Mutations in a minibinder directed at an Archease domain-containing protein

The target was an Archease domain-containing protein with the sequence MSSWVFPTTADVGIRTFSQSLKGLIEETTAGIQHYQILKSDNPENNPPRSTGTWAVPTGGDMERGLVRWLEEVLYRGYGEGQWLVDSSISISEEYVTGHVTWVDSDLVEREIEVKAITMHELILMEVEDGEVVLGEHHGVPDFEGPGWMSQVILDI

The starting binder had the sequence DEEEIRRLERQLRIYEIVLMIAIANLEHALRNAPGDPARIEFPYSFVVEMYEAVREQLAEIERARQ

Predicted structure:
């Protein structure tokens, strides 16, 4: 488990830790998708999978690139019926690109729906070797670098 | 007043959602690591903590309503 959900005064937050920026975006995406389903371990439910490539511009700012990517994932799931179940992220200065696997959203039962990704209290940072980021929220462990951390507040 | 009660009720909803997630995470840990107390302790303590947050928030709403 590489992401943790916590309450805020207004919404729900998710913190993610990874050894790389690529892994961080992948694990943040996976965490948000998983948290909406909650009962994902049914071996008899194996809907047909499709693959594709999704891309969003960074605008020269990787924090915005992260948010734009997560917004694209939500839009694909809720707006186009393409529920992401796996992604492999490639990052350039100009784009966050995901090589994705998705299933028909009508075949996915959601327990909790995310309405929006917010910029509120957004964190995307590299954590240096020997640096410790305190959890500060109940249910979020401390993280010692080297690595990467994100924090995203979700509108539920 | 009405604004304060609505704020408290939204916070309650957030705690309830996080509690639901915490319970699902505990169930996953129990299913996948049933004999490993170290893998169970953190999810379990978080469920308890979020349950207490729900209880405390309900009490605060009741006090605000008079």
């Amino acid at each position: 488990m590489s992401s943790w959900v916590f309450p805020t005064t207004a919404d729900v937050g998710i913190r993610t830790f990874s050894q790389s920026l690529k892994g961080l975006i992948e694990e943040t995406t996976a965490g948000i998708q998983h948290y909406q389903i909650l009962k994902s371990d049914n071996p008899e439910n194996n809907p047909p999978r499709s693959t594709g490539t999704w891309a969003v511009p960074t605008g020269g700012d990787m924090e915005r690139g992260l948010v734009r990517w997560l917004e694209e994932v939500l839009y694909r799931g809720y707006g186009e019926g393409q529920w992401l179940v796996d992604s492999s992220i490639s990052i350039s200065e100009e784009y966050v690109t995901g090589h994705v696997t998705w299933v028909d959203s009508d075949l996915v039962e959601r327990e909790i729906e995310v309405k929006a990704i917010t910029m509120h209290e957004l964190i995307l940072m590299e954590v240096e070797d020997g640096e410790v980021v305190l959890g500060e929220h109940h249910g979020v462990p401390d993280f010692e670098g080297p690595g990467w951390m994100s924090q995203v507040i979700l509108d539920i | 007043d009405e604004e304060e009660i609505r704020r408290l009720e939204r916070q309650l909803r957030i705690y309830e959602i996080v509690l639901m997630i915490a319970i699902a995470n505990l169930e996953h840990a129990l299913r996948n690591a049933p004999g490993d107390p170290a893998r169970i302790e953190f999810p379990y303590s978080f469920v308890v903590e979020m349950y207490e947050a729900v209880r405390e928030q309900l009490a605060e709403i009741e006090r605000a309503r008079q």

All structures and effects on binding reported here were computed, and none was measured experimentally.

1. Methionine in place of Tyr15 and aspartate in place of Asn25, both in the binder's first helix, ranked far lower than the starting design, which remained the incumbent. Tyr15 had rested against target Pro7, and Asn25 against target Met1. The variant could not be placed reliably on the target, so the cost of giving up an aromatic ring against proline, or of adding a charge, could only be surmised.

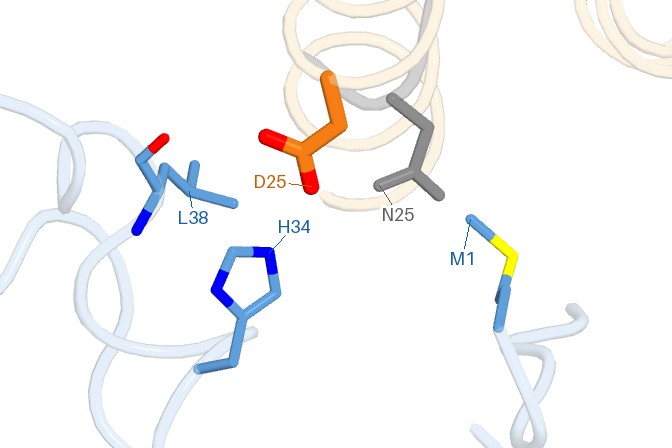
Aspartate in place of Asn25, overlaid on the earlier pose near target Met1, His34 and Leu38, with the old side chain gray, the new one orange and target residues blue. The close-ups each come from a single predicted structure, whose polar contacts are dashed; a bond that most other predictions lack is treated as absent in the text.

2. Leucine in place of Ile21, proline in place of Ala24, valine in place of His28 and tryptophan in place of Glu49 brought a large predicted loss. In the first helix, Ile21 had nestled among target Val5, Tyr35, Leu38 and Ile112, Ala24 had touched Leu38, and His28 had lacked a lasting partner. Glu49, in the second helix, had hydrogen-bonded to target His138. No dependable pose emerged, perhaps because proline disrupted the helix beside a hydrophobic contact that was itself being reshaped.

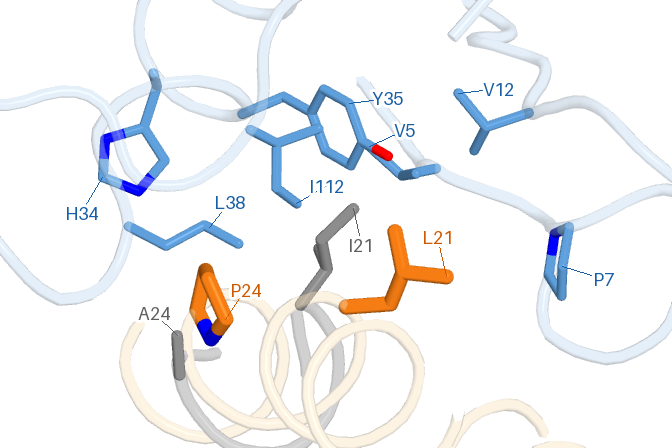
Leucine in place of Ile21 and proline in place of Ala24, with target Val5, Tyr35, Leu38 and Ile112.

3. With lysine in place of Arg13 and alanine in place of Phe42, the binder ranked far lower. Arg13, in the first helix, had hydrogen-bonded to the backbone of target Ile156, while Phe42, in the second, had covered target Gly139. Glycine leaves the backbone open to a flat ring, which alanine is too small to imitate, although the uncertain pose left this explanation untested.

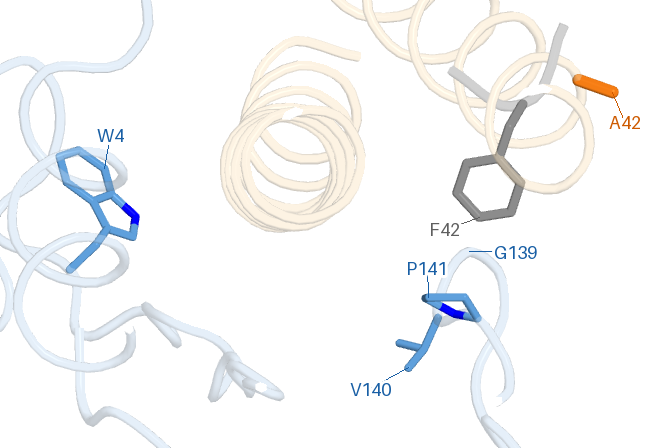
Alanine in place of Phe42, with target Trp4, Gly139, Val140 and Pro141.

4. Glutamine in place of Asn25 and tyrosine in place of Glu49 produced a large predicted gain, and this variant became the incumbent. Where Asn25 had touched target Met1, the longer glutamine lay against target Trp4 and hydrogen-bonded to target Tyr35. Tyr49 gave up the glutamate's hydrogen bond to target His138 but still packed against that residue. Elsewhere, binder Phe42 gained contact with target Val140, and binder Ile17 parted from target Ile156. The amide's added reach and an aromatic partner for histidine may both have helped, but their shares could not be separated.

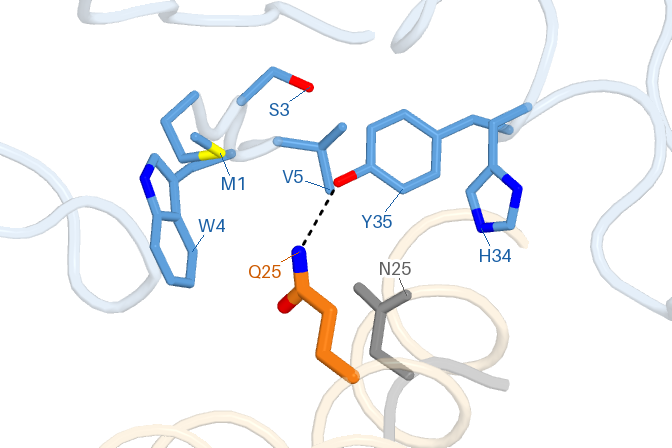
Glutamine in place of Asn25, with target Met1, Trp4 and Tyr35.

5. Leucine in place of Ile14, threonine in place of Ile21, leucine in place of Phe46 and alanine in place of Tyr49 ranked far below the incumbent. Ile14, in the first helix, had fitted against target Pro7, Ala10, Asp11 and Val12, and Ile21 against Val5, Tyr35 and Leu38. In the second helix, Phe46 and Tyr49 had both met target His138. The variant found no settled position, plausibly because both rings were removed while the first helix lost hydrophobic surface.

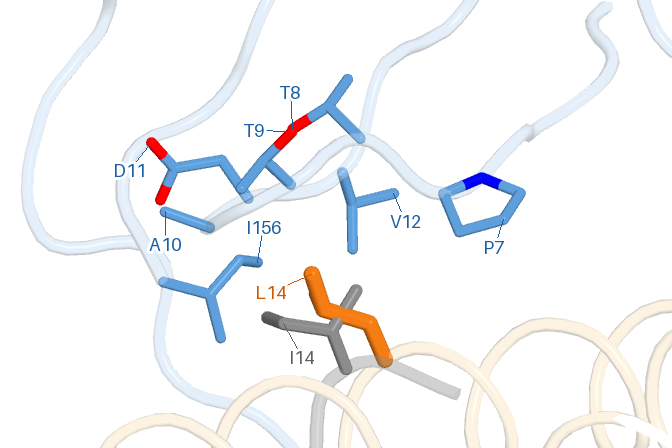
Leucine in place of Ile14, overlaid on the earlier pose beside target Pro7, Ala10, Asp11 and Val12.

6. A large predicted loss followed from tyrosine in place of Arg13, valine in place of both Ile14 and Ile17, and leucine in place of Arg39. Neither arginine had a persistent partner in the incumbent, whereas Ile14 lay against target Pro7 and Val12, and Ile17 against target Ile112. Shortening isoleucines on successive turns of the first helix may have loosened its fit, though there was no trustworthy pose to show this.

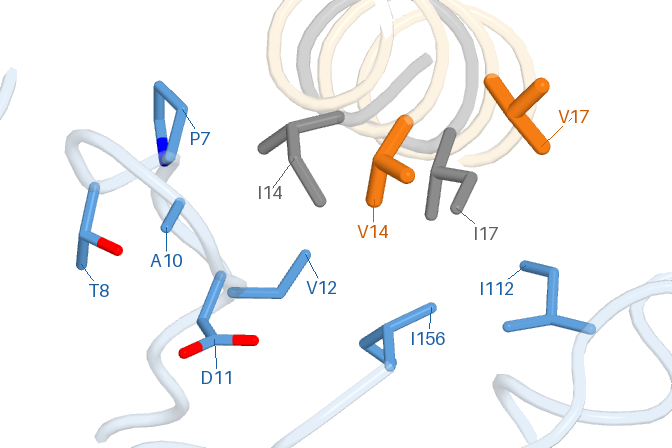
Valine in place of Ile14 and Ile17, overlaid on the earlier pose near target Pro7, Val12 and Ile112.

7. The binder again ranked far lower with tyrosine in place of Gln11, methionine in place of Val18, tyrosine in place of Met20 and serine in place of Gln25, all in the first helix. Gln11 had hydrogen-bonded to the backbone of target Thr8, Val18 had met target Pro7 and Val12, and Met20 had met target Leu38 and Ile112. Placement became uncertain. The larger side chains may have crowded the interface, and serine was probably too short to reach target Tyr35.

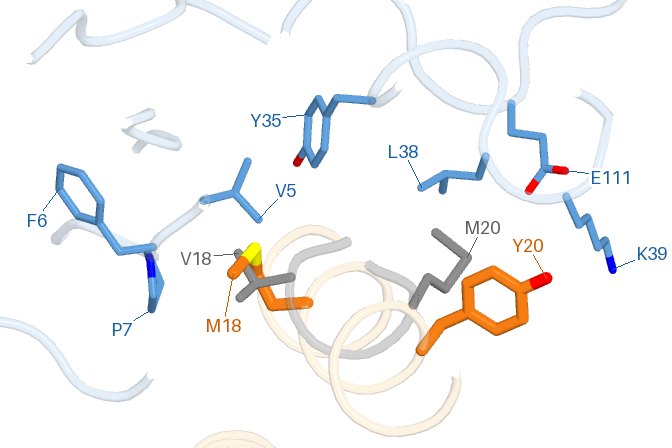
Methionine in place of Val18 and tyrosine in place of Met20, with target Phe6, Pro7, Tyr35 and Leu38.

8. Glutamine in place of Met20, valine in place of Ile21, threonine in place of Gln25 and tyrosine in place of Phe46 incurred a large predicted loss. The first-helix mutations shortened the residues facing target Val5 and Tyr35 and put an amide beside target Leu38. Tyrosine added a hydroxyl to the ring that had lain on target His138 and Gly139. In the absence of a convincing pose, no single mutation could be blamed.

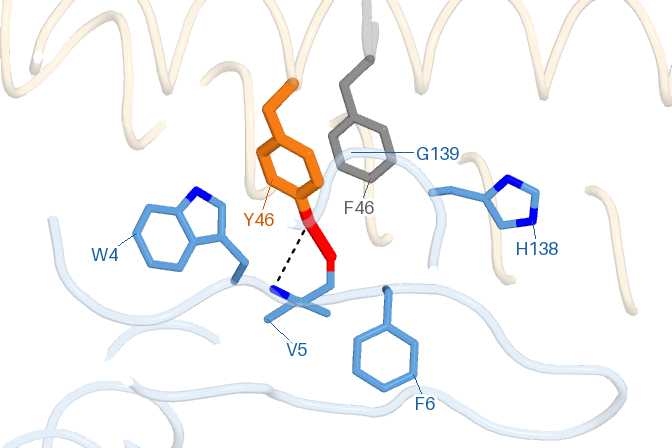
Tyrosine in place of Phe46, with target Val5, His138 and Gly139.

9. Leucine in place of Ile14, aspartate in place of Ile21, leucine in place of Phe42 and methionine in place of Phe46 ranked far lower. Ile14 had adjoined target Pro7 and Val12, and the phenylalanines had together covered the target loop from His138 to Pro141. The complex was no longer well defined. Besides the removal of those rings, a likely burden was the aspartate, since burying a carboxylate near target Val5 and Leu38 would strip it of water.

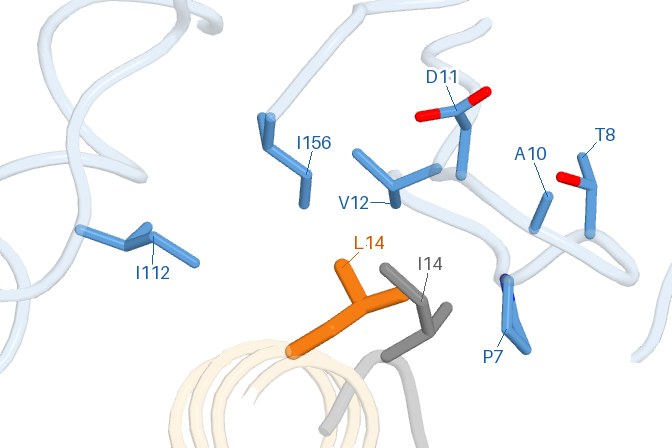
Leucine in place of Ile14, with target Pro7, Ala10, Asp11 and Val12.

10. The predicted loss was also large for leucine in place of Ile17, glutamate in place of Ile21, phenylalanine in place of Gln25 and serine in place of Phe46. Leucine altered the shape facing target Ile112, and glutamate brought charge to Ile21's largely nonpolar site. Phenylalanine could not reproduce the hydrogen bond to target Tyr35, and serine offered little cover for target His138 and Gly139. Any of these might explain why no credible pose was obtained.

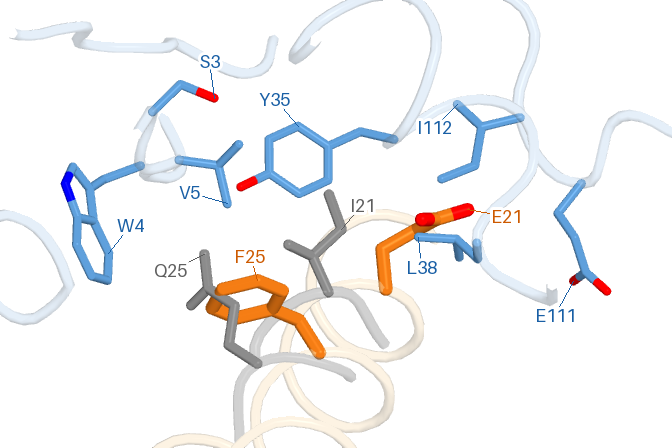
Glutamate in place of Ile21 and phenylalanine in place of Gln25, overlaid on the earlier pose near target Trp4, Val5, Tyr35 and Leu38.

11. Valine in place of Ile14, combined with asparagine in place of Phe46, ranked far beneath the incumbent. The variant reduced the nonpolar bulk facing target Pro7 and Val12 and exchanged the ring on target His138 and Gly139 for a small amide. Its position was unresolved, suggesting that at least one of these sites depended on fuller hydrophobic packing.

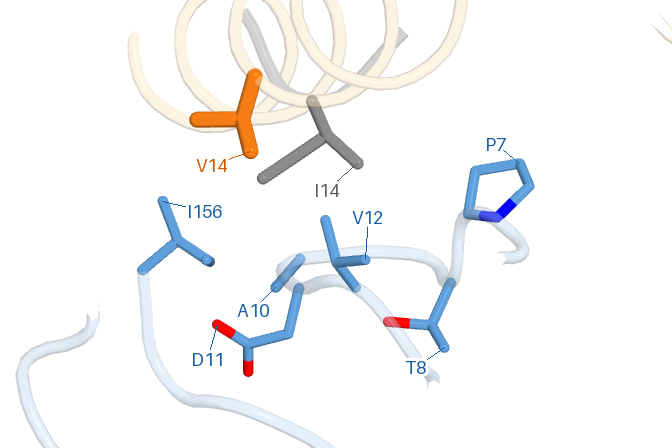
Valine in place of Ile14, overlaid on the earlier pose beside target Pro7, Asp11 and Val12.

12. Methionine in place of Gln11, isoleucine in place of Val18, valine in place of Ile21 and glutamine in place of Met50 led to a large predicted loss. Methionine could not supply Gln11's hydrogen bond to target Thr8. Val18 and the second helix's Met50 had both touched target Pro7, and Ile21 had met target Val5. Even moving a methyl group's worth of bulk between binder positions 21 and 18 may have spoiled the fit, but the pose was too doubtful to tell.

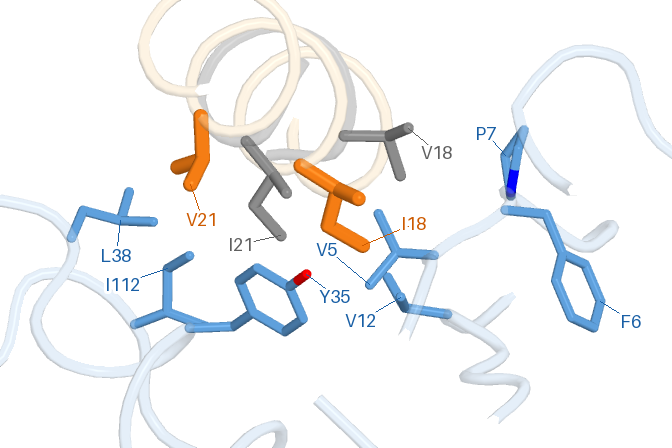
Valine in place of Ile21 and isoleucine in place of Val18, with target Val5, Pro7, Val12 and Tyr35.

13. A variant carrying lysine in place of Gln11, phenylalanine in place of Val18, glutamate in place of Gln25 and tyrosine in place of Phe42 ranked far lower. Charged groups replaced the amides that had bonded to target Thr8 and Tyr35, and a hydroxyl was added to the ring on target Gly139, Val140 and Pro141. No clear binding arrangement resulted. Phenylalanine may also have been too large for valine's space against target Pro7 and Val12.

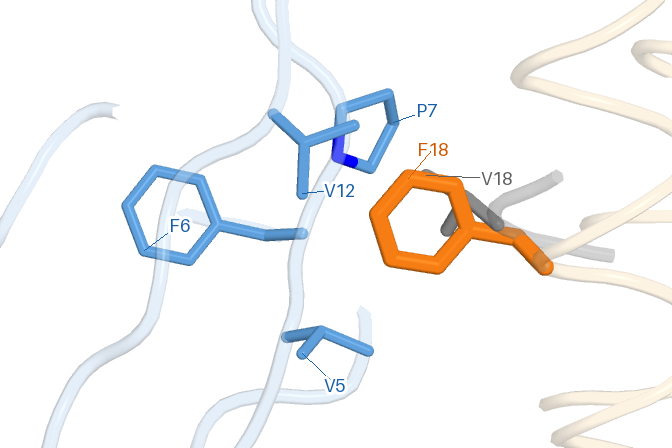
Phenylalanine in place of Val18, with target Val5, Phe6, Pro7 and Val12.

14. Asparagine in place of both Arg10 and Gln11, valine in place of Ile14 and leucine in place of Phe42 gave a large predicted loss. Here the new contacts could be examined. Arg10, in the first helix, had formed salt bridges with target Asp11 and Asp155 and hydrogen bonds to the backbone of target Ala10 and Ile156, whereas Asn10 held no stable contact. Asn11 lost the bond to target Thr8 and only grazed target Thr9 and Ala10. Val14 no longer reached target Val12, nor Leu42 target Val140. Every replacement was smaller and surrendered contacts, suggesting that reach mattered to polar and nonpolar residues alike.

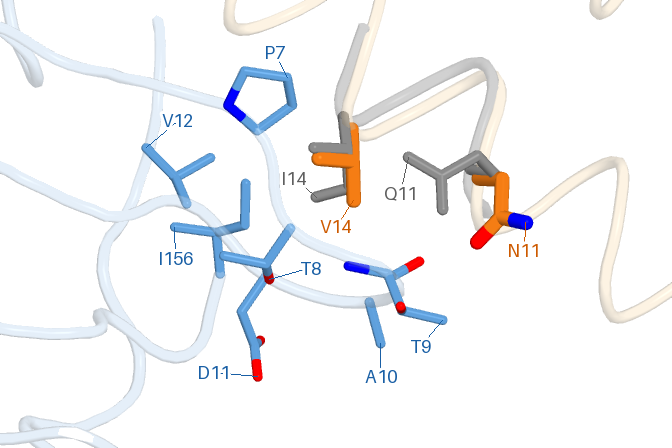
Valine in place of Ile14 and asparagine in place of Gln11, with target Thr8, Thr9, Ala10 and Val12.

15. Lysine in place of Met20, isoleucine in place of Pro43, valine in place of Arg55 and alanine in place of Glu56 ranked higher, and the variant became the incumbent. Lys20 merely brushed target Leu38, giving up methionine's packing there and on target Ile112. In the second helix, Ile43 lay against target Trp4, where proline had made no regular contact. Binder Arg39 and Phe42 also gained contact with Trp4, and binder Phe46 with target Val5. Positions 55 and 56 stayed unengaged. Enclosing the tryptophan's broad ring, perhaps helped by removing a helical proline, was a plausible source of the predicted gain, although no mutation was tested alone.

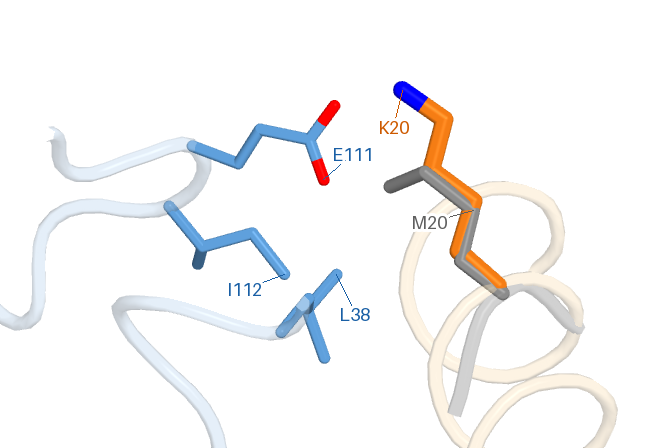
Lysine in place of Met20, with target Leu38, Glu111 and Ile112.

16. With aspartate in place of Ser45 and asparagine in place of Phe46, the design ranked far lower than the new incumbent. Both lay in the second helix, where Ser45 had only skimmed target His138 but Phe46 had spanned target Val5, His138 and Gly139. The variant lacked a reliable pose. Removal of the ring seemed the likelier cause, although the added charge could not be excluded.

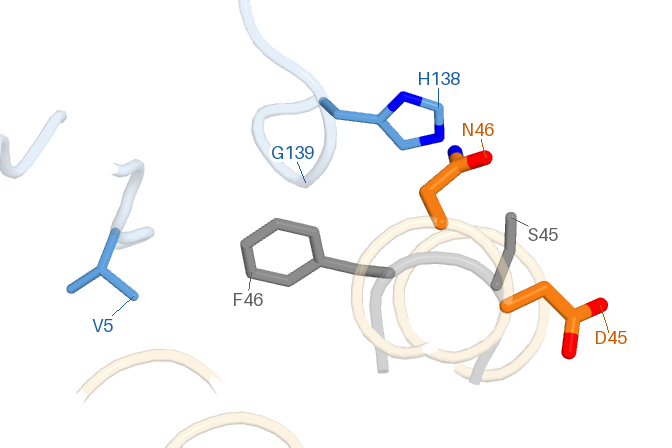
Asparagine in place of Phe46 and aspartate in place of Ser45, overlaid on the earlier pose near target Val5, His138 and Gly139.

17. Lysine in place of Ile17, glutamine in place of both Ala24 and Arg39, and methionine in place of Phe46 resulted in a large predicted loss. Ile17 had packed against target Ile112, and Ala24 had lightly touched target Leu38. Arg39 had lain along target Trp4 while hydrogen-bonding to the backbone of target Met1. The position of the variant was indeterminate, possibly because charge entered a hydrophobic contact while the second helix lost both this arginine and the ring facing target Val5 and His138.

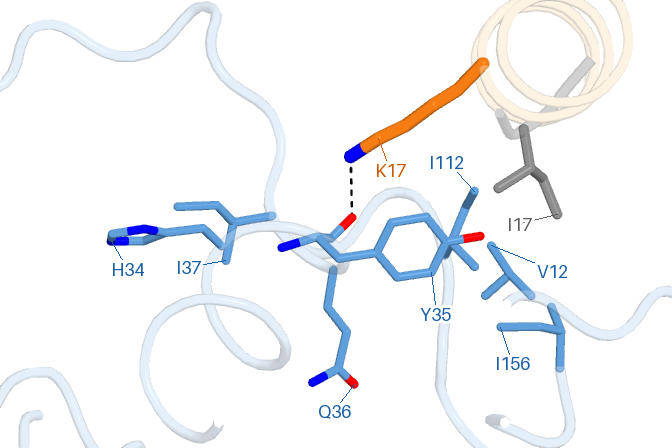
Lysine in place of Ile17, with target Val12, Tyr35, Ile112 and Ile156.

The best design was variant 15, which ranked far higher than the start and had a confidently predicted interface. It carried Gln25 and Tyr49 forward from variant 4 and added Lys20, Ile43, Val55 and Ala56.

Its sequence was DEEEIRRLERQLRIYEIVLKIAIAQLEHALRNAPGDPARIEFIYSFVVYMYEAVVAQLAEIERARQ

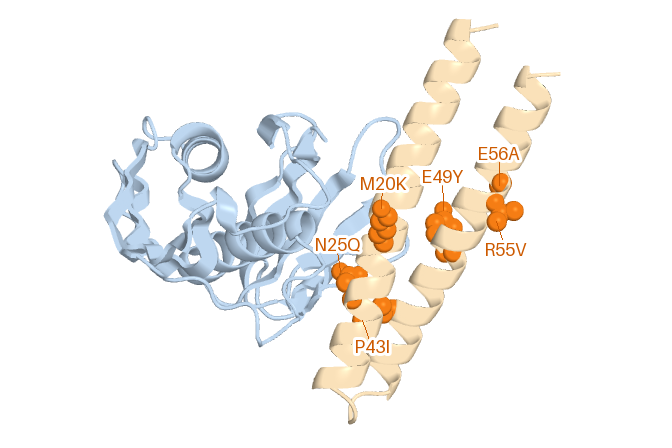
The final complex, with the target pale blue, the binder pale orange and side chains that differ from the start as orange spheres.

Taken together, the predictions favored a closely fitted hydrophobic face on the binder's first helix. Ile14 and Val18 met target Pro7 and Val12, Ile17 met Ile112, and Ile21 met Val5, Tyr35 and Ile112, while binder Tyr15 and Met50 added cover for Pro7. Long polar side chains bordered this face, with binder Arg10 paired to target Asp11, Gln11 to the Thr8 backbone, Gln25 to Tyr35 and Arg31 to Asp41. On the second helix, the predictions favored aromatic rings at positions 42, 46 and 49 against the target loop from His138 to Pro141, with binder Arg39, Phe42 and Ile43 gathered around target Trp4.

The predictions argued against charge at binder positions 17 and 21, shorter side chains at 10, 11 and 14, extra bulk at 18, and replacement of either phenylalanine, whereas position 20 accepted lysine. Because every variant combined mutations, these preferences described a pattern across designs and did not establish the effect of any one residue.